# Substitutions in a nanobody directed against an anti-sigma factor antagonist

Target, an anti-sigma factor antagonist (possibly a single domain of it): MSFRVQREGPRVQLSGTVEHASAVAAREALVRALDGLSGEVVLELSGLESASSVSISVLLRVMAEADRRKLELRLESMPRRLFEMARVSGLDSILPIESLSG

Starting nanobody, numbered sequentially along the chain like the target: QVQLVESGGGLVQAGGSLRLSCAASGSFSIIYYQGWYRQAPGKQRELVATIGLFGGTNYADSVKGRFTISRDNAKNTVYLQMNSLKPEDTAVYYCRHRIKVDDLASDYWGQGTQVTVSS

Nothing was tested experimentally: all structures and changes in binding were computed.

## 1. Positions 52 and 56

The first design changed G to Y at position 52 and G to S at position 56, both in CDR2. Computed binding went up. Whereas G52 had only grazed target D67, the tyrosine lay against target D67, K70, L71 and E72 and hydrogen-bonded to the K70 backbone. S56 kept the glycine's backbone bond to D67 and added further hydrogen bonding. Both new side chains plausibly filled unused space, outweighing a lost salt bridge between binder K100 and target D92. This design became the parent sequence.

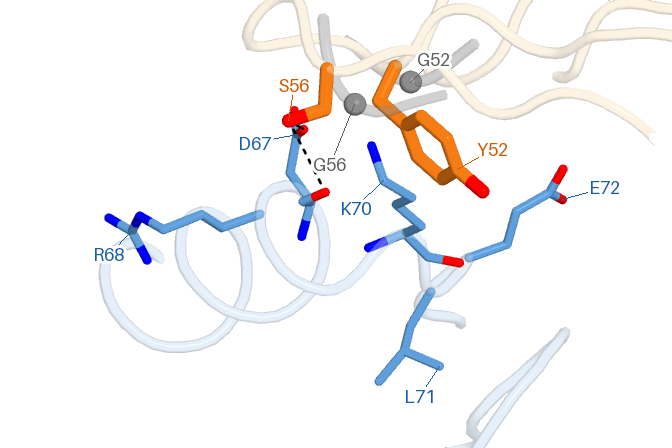
G to Y at position 52 and G to S at position 56 near target D67, K70, L71 and E72, with old side chains gray, new ones orange and target residues blue. Throughout, dashed lines are the polar contacts of just the one model drawn; a bond that most other predictions lack is treated as absent in the text.

## 2. Positions 53 and 106

With L to I at position 53 (CDR2) and S to K at position 106 (CDR3), the nanobody was predicted to bind more tightly. L53 had scarcely reached the target, but I53 settled against the hydrophobic helix residue M63 and bonded to target D67 through its backbone. The binder's K100 also regained its salt bridge. Neither residue at 106 made lasting contact, so position 53 was the likelier, though unproven, cause. Both substitutions were carried forward.

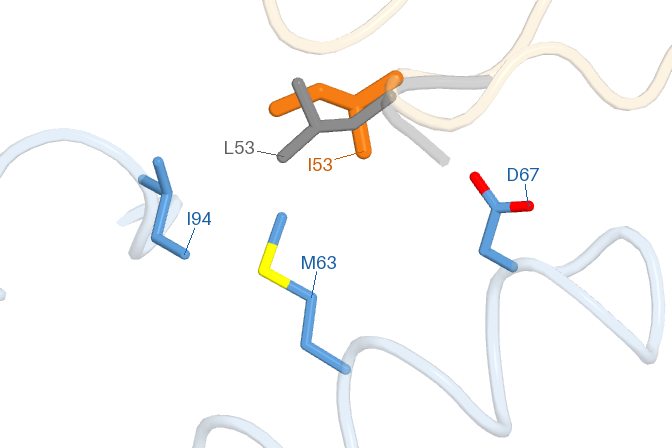
L to I at position 53, with target M63, D67 and I94.

## 3. Positions 56 and 107

Changing S to A at position 56 and D to N at position 107 (CDR3) was predicted to be neutral. Alanine gave up the serine's hydrogen bonds to target D67, and uncharged asparagine lost a salt bridge to target R74. These polar links apparently added little, perhaps because water competed for them. The parent sequence was retained.

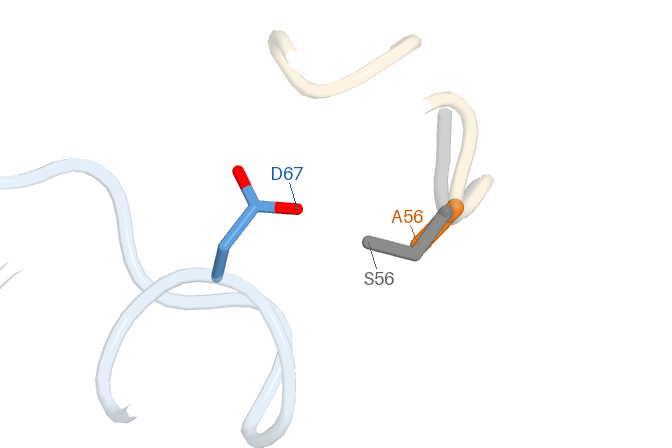
S to A at position 56, beside target D67.

## 4. Positions 104 and 105

This design carried L to Q at position 104 and A to V at position 105, both in CDR3. Computed binding hardly moved, and the parent sequence stood. Glutamine lost the leucine's contact with target I97, while valine lost the alanine's contact with target P96 and its backbone bond to I97. New contacts from binder Y32 to target M63 and I94 may have compensated.

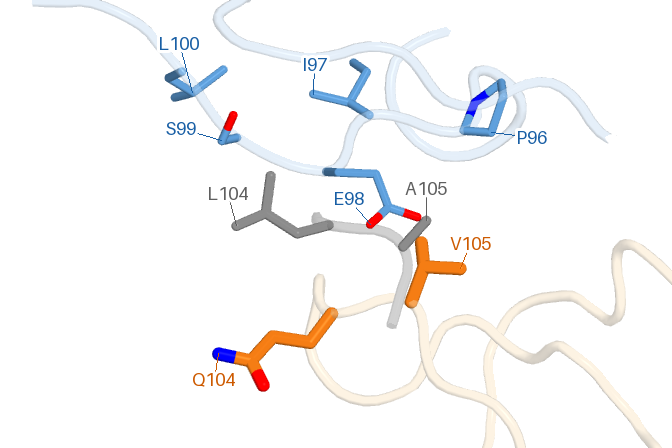
L to Q at position 104 and A to V at position 105, along target P96 to L100.

## 5. Positions 30 and 104

The substitutions were I to R at position 30 (CDR1) and L to F at position 104. Predicted binding was much stronger. L104 had rested only on target I97, whereas the broad phenylalanine ring covered the target loop from I97 to L100, presumably burying more nonpolar surface. R30 kept the isoleucine's contact with target I94 but not with S93, and formed no salt bridge. The ring offered the clearer explanation, although its effect was not isolated. This design replaced the parent sequence.

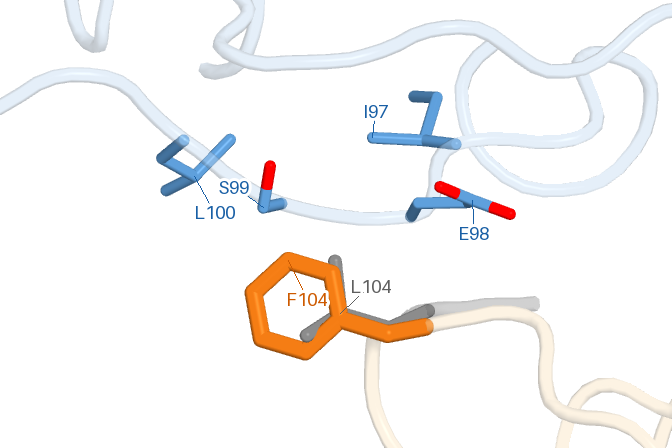
L to F at position 104, with target I97, E98, S99 and L100.

## 6. Positions 32 and 105

Y to S at position 32 (CDR1), combined with A to V at position 105, was predicted to be strongly deleterious. Y32 had lain against target L95 and P96 and hydrogen-bonded to the backbone of S93 and L95; the short serine held none of these contacts. V105 preserved the alanine's interactions and had been tolerated in design 4, which pointed to the missing tyrosine. Neither substitution was kept.

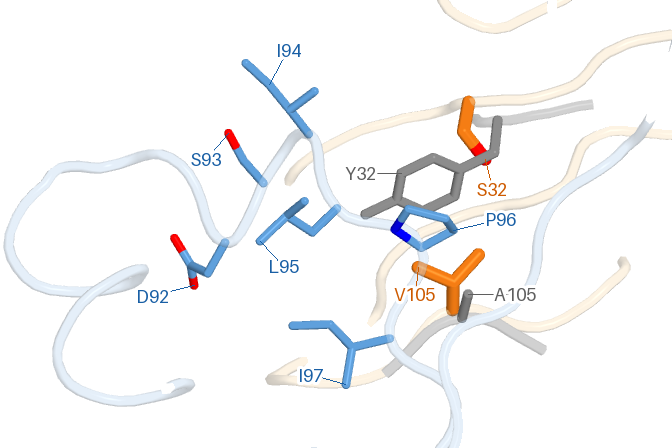
Y to S at position 32 and A to V at position 105, with target D92 to I97.

## 7. Positions 96 and 104

Computed binding fell sharply when R to F at position 96 (CDR3) accompanied F to T at position 104. No reliable pose emerged, so the new contacts were unknown. Phenylalanine could not reproduce the salt bridge from binder R96 to target E72, and threonine offered far less surface to the target's I97–L100 loop. Either change could have been responsible, and the design was discarded.

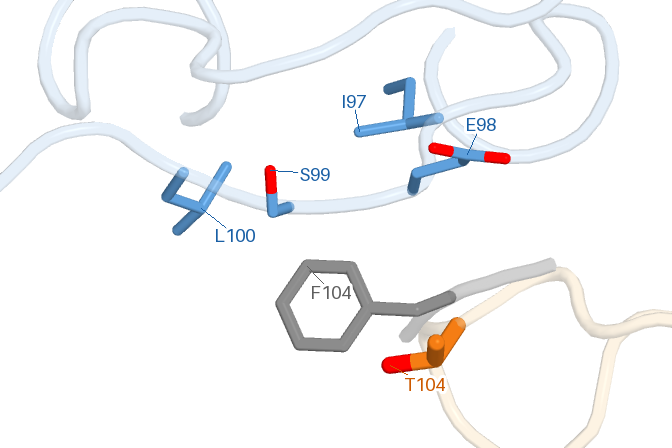
F to T at position 104 near target I97 to L100, with the variant overlaid on the parent's pose.

## 8. Positions 32 and 104

A design with Y to P at position 32 and F to E at position 104 was predicted to bind more weakly. Proline touched target I94 but lacked the tyrosine's hydrogen bonds. Glutamate left the target loop, where the like charge of E98 may have repelled it. New contacts from binder I31 and Y33 to target P96 perhaps softened the loss. The parent sequence remained.

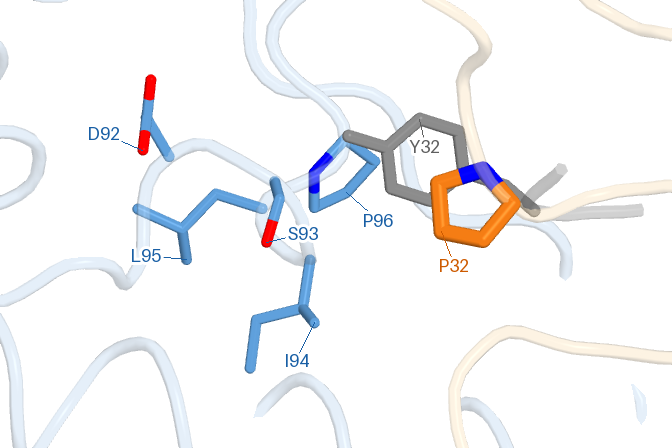
Y to P at position 32, with target D92 to P96.

## 9. Positions 33 and 104

Next came Y to N at position 33 (CDR1) and F to I at position 104. Predicted binding was much weaker, and both were dropped. N33 still touched E72 on the target strand but lost the tyrosine's hydrogen bond to the L73 backbone, probably for lack of reach. I104 contacted only target E98, suggesting that hydrophobicity without the right shape could not cover the loop.

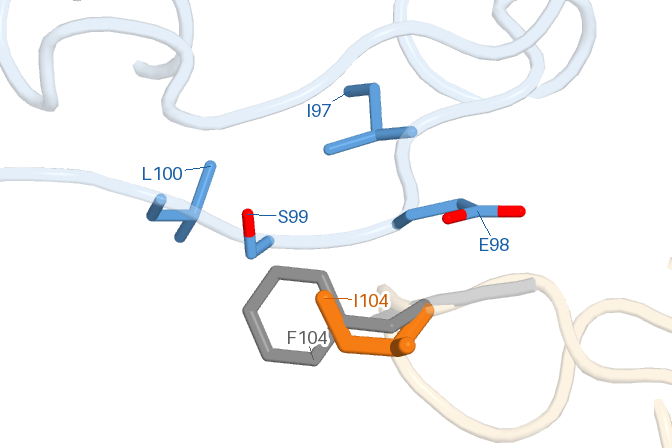
F to I at position 104, beside target I97 to L100.

## 10. Positions 30 and 105

Reverting R to I at position 30 while changing A to T at position 105 was predicted to be highly deleterious. I30 lost the arginine's contact with target I94 and only brushed S93. T105 kept the alanine's contact with target P96 and backbone bond to I97, though binder F104 slipped off target E98. These modest changes did not explain so large a fall, but R30 may have mattered more than its contacts implied. The parent sequence was kept.

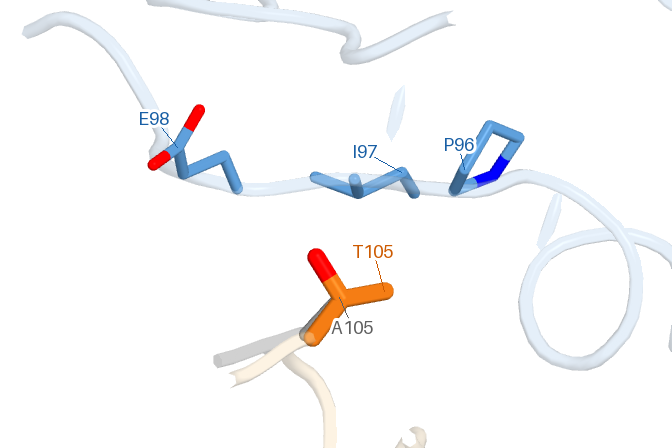
A to T at position 105, with target P96, I97 and E98.

## 11. Positions 56 and 98

After S to R at position 56 and R to N at position 98 (CDR3), computed binding went down steeply. Neither new residue held the target. The serine's hydrogen bond, made to target K70 in this parent sequence, disappeared, as did the salt bridge from binder R98 to target E98 and its contact with R74. The pose shifted, and binder R30 and I53 lost contacts too. A bulky cation near K70 or the missing salt bridge could have caused the displacement. The design was set aside.

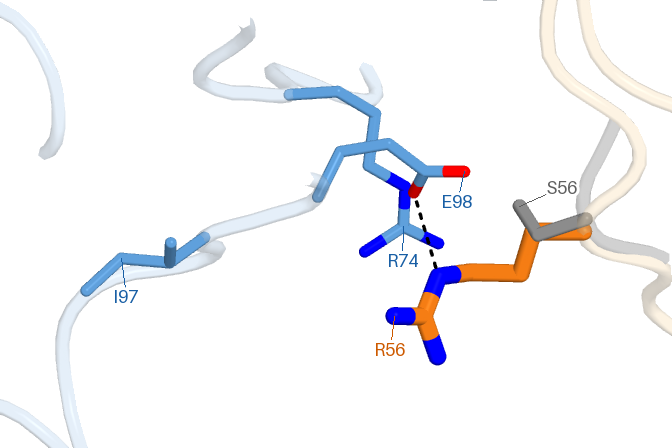
S to R at position 56, with target R74, I97 and E98 drawn and the old binder overlaid on the new pose.

## 12. Positions 30 and 54

With R to H at position 30 and F to G at position 54 (CDR2), the nanobody was predicted to bind far more weakly. Its placement was uncertain. F54 had covered M63, A64 and D67 on the target helix, which glycine had no side chain to do, and R30 had touched target I94. Loss of the ring was a plausible cause, though histidine may have contributed. Neither was retained.

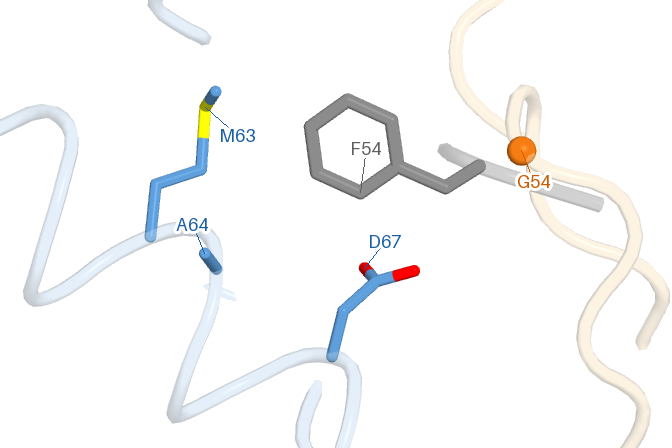
F to G at position 54 near target M63, A64 and D67, with the variant overlaid on the parent's pose.

## 13. Positions 57 and 104

T to A at position 57 (CDR2) and F to M at position 104 left computed binding essentially unchanged. A57 lost the threonine's backbone bond to target K70. Methionine, long and flexible, covered the same target loop as phenylalanine and also reached target F83, suggesting that nonpolar coverage mattered more than aromaticity. The parent sequence stayed in place.

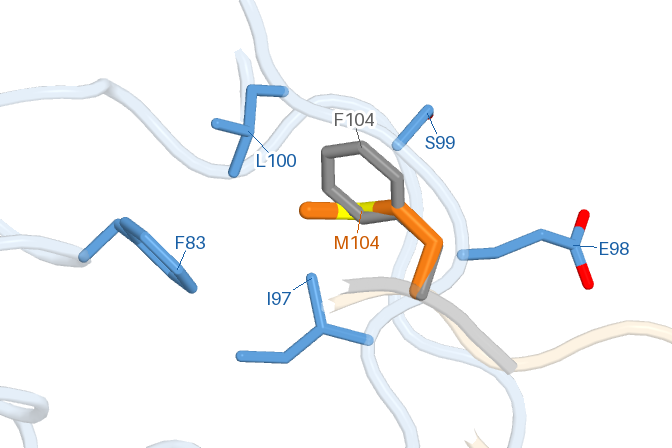
F to M at position 104, with target F83 and I97 to L100.

## 14. Positions 32 and 52

This design introduced Y to K at position 32 and Y to R at position 52. Predicted binding was far weaker, with no dependable pose. Both tyrosines had paired ring packing with hydrogen bonds to the target backbone, Y32 at S93 and L95 and Y52 at K70. Flexible cations probably could not supply that combination, and arginine may also have been repelled by target K70. The design was not carried forward.

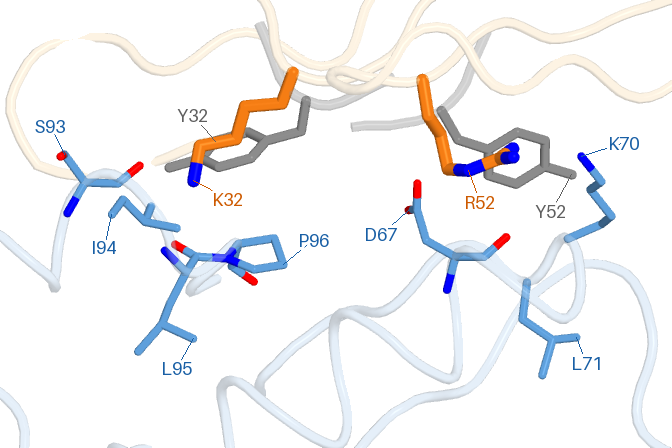
Y to K at position 32 and Y to R at position 52 near target D67, K70, L71 and S93 to P96, with the variant overlaid on the parent's pose.

## 15. Positions 57 and 96

The pairing of T to I at position 57 with R to K at position 96 was predicted to be neutral. I57 kept the backbone bond to target K70, which needed no particular side chain. K96 preserved the salt bridge to target E72 and added one to E40, consistent with either cation suiting this acidic patch. The parent sequence was unchanged.

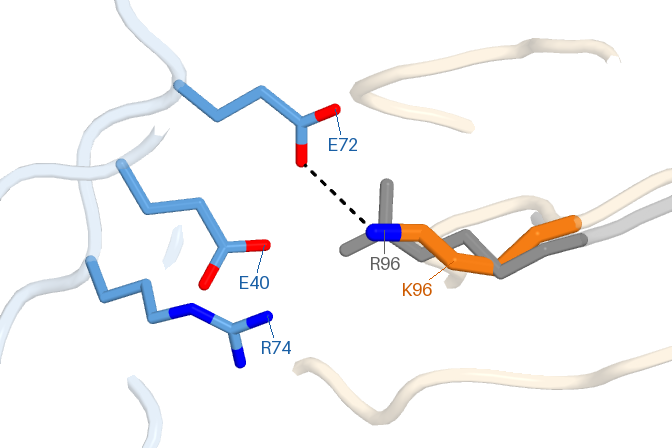
R to K at position 96, with target E40, E72 and R74.

## 16. Positions 103 and 107

Computed binding held level with D to K at position 103 and D to A at position 107, both in CDR3. K103 lost the aspartate's salt bridge to target R87 and its contact with F83, while neither residue at 107 engaged the target. The bridge thus seemed dispensable, although a new one from binder R96 to target E40 may have offset it. The substitutions were not adopted.

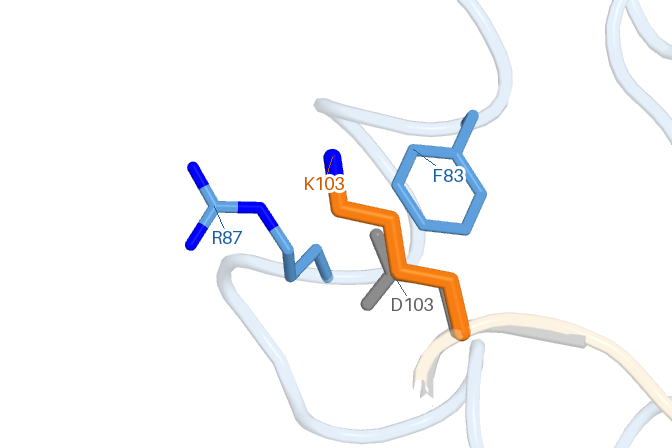
D to K at position 103, near target F83 and R87.

## 17. Positions 50 and 56

T to G at position 50 (CDR2), together with S to A at position 56, was predicted to be markedly deleterious. T50 had only skimmed target E72, and glycine made no lasting contact. A56 exchanged the serine's hydrogen bond to target K70 for contact with D67. Because alanine had been tolerated in design 3, albeit in an earlier parent sequence, suspicion fell on glycine. It may have loosened the support for binder Y33, which lost its bond to target L73. The parent sequence was retained.

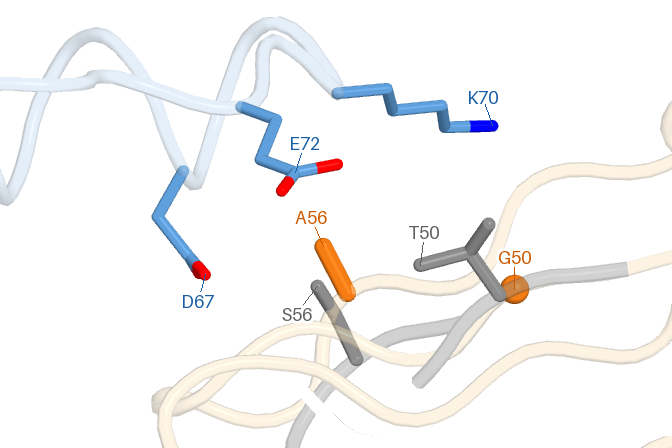
T to G at position 50 and S to A at position 56, with target D67, K70 and E72.

## What the predictions favored

Design 5 was the best overall, with a confidently modelled interface and far stronger predicted binding than the starting nanobody. It carried the new residues R30, Y52, I53, S56, F104 and K106.

Final sequence: QVQLVESGGGLVQAGGSLRLSCAASGSFSRIYYQGWYRQAPGKQRELVATIYIFGSTNYADSVKGRFTISRDNAKNTVYLQMNSLKPEDTAVYYCRHRIKVDDFAKDYWGQGTQVTVSS

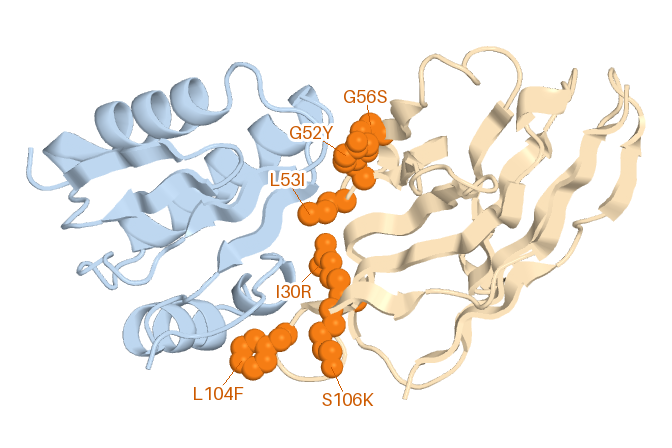
The final complex, with the target pale blue, the binder pale orange and side chains that differ from the start as orange spheres.

Because substitutions came in pairs, individual preferences remained inferences. The predictions favored tyrosines at binder positions 32, 33 and 52, where they both packed against the target and hydrogen-bonded to its backbone. They also favored hydrophobic residues against the target helix at M63 (binder I53 and F54) and a large nonpolar side chain, F or M, at position 104 across the target's I97–L100 loop.

Among charged residues, the predictions supported R or K at position 96 facing target E72, R at 98 facing target E98 and, for less evident reasons, R at 30. Positions 57, 103 and 107 tolerated change. The features to avoid were replacement of the interface tyrosines, glycine at 50 or 54, arginine at 56, and a β-branched or acidic residue in place of F104.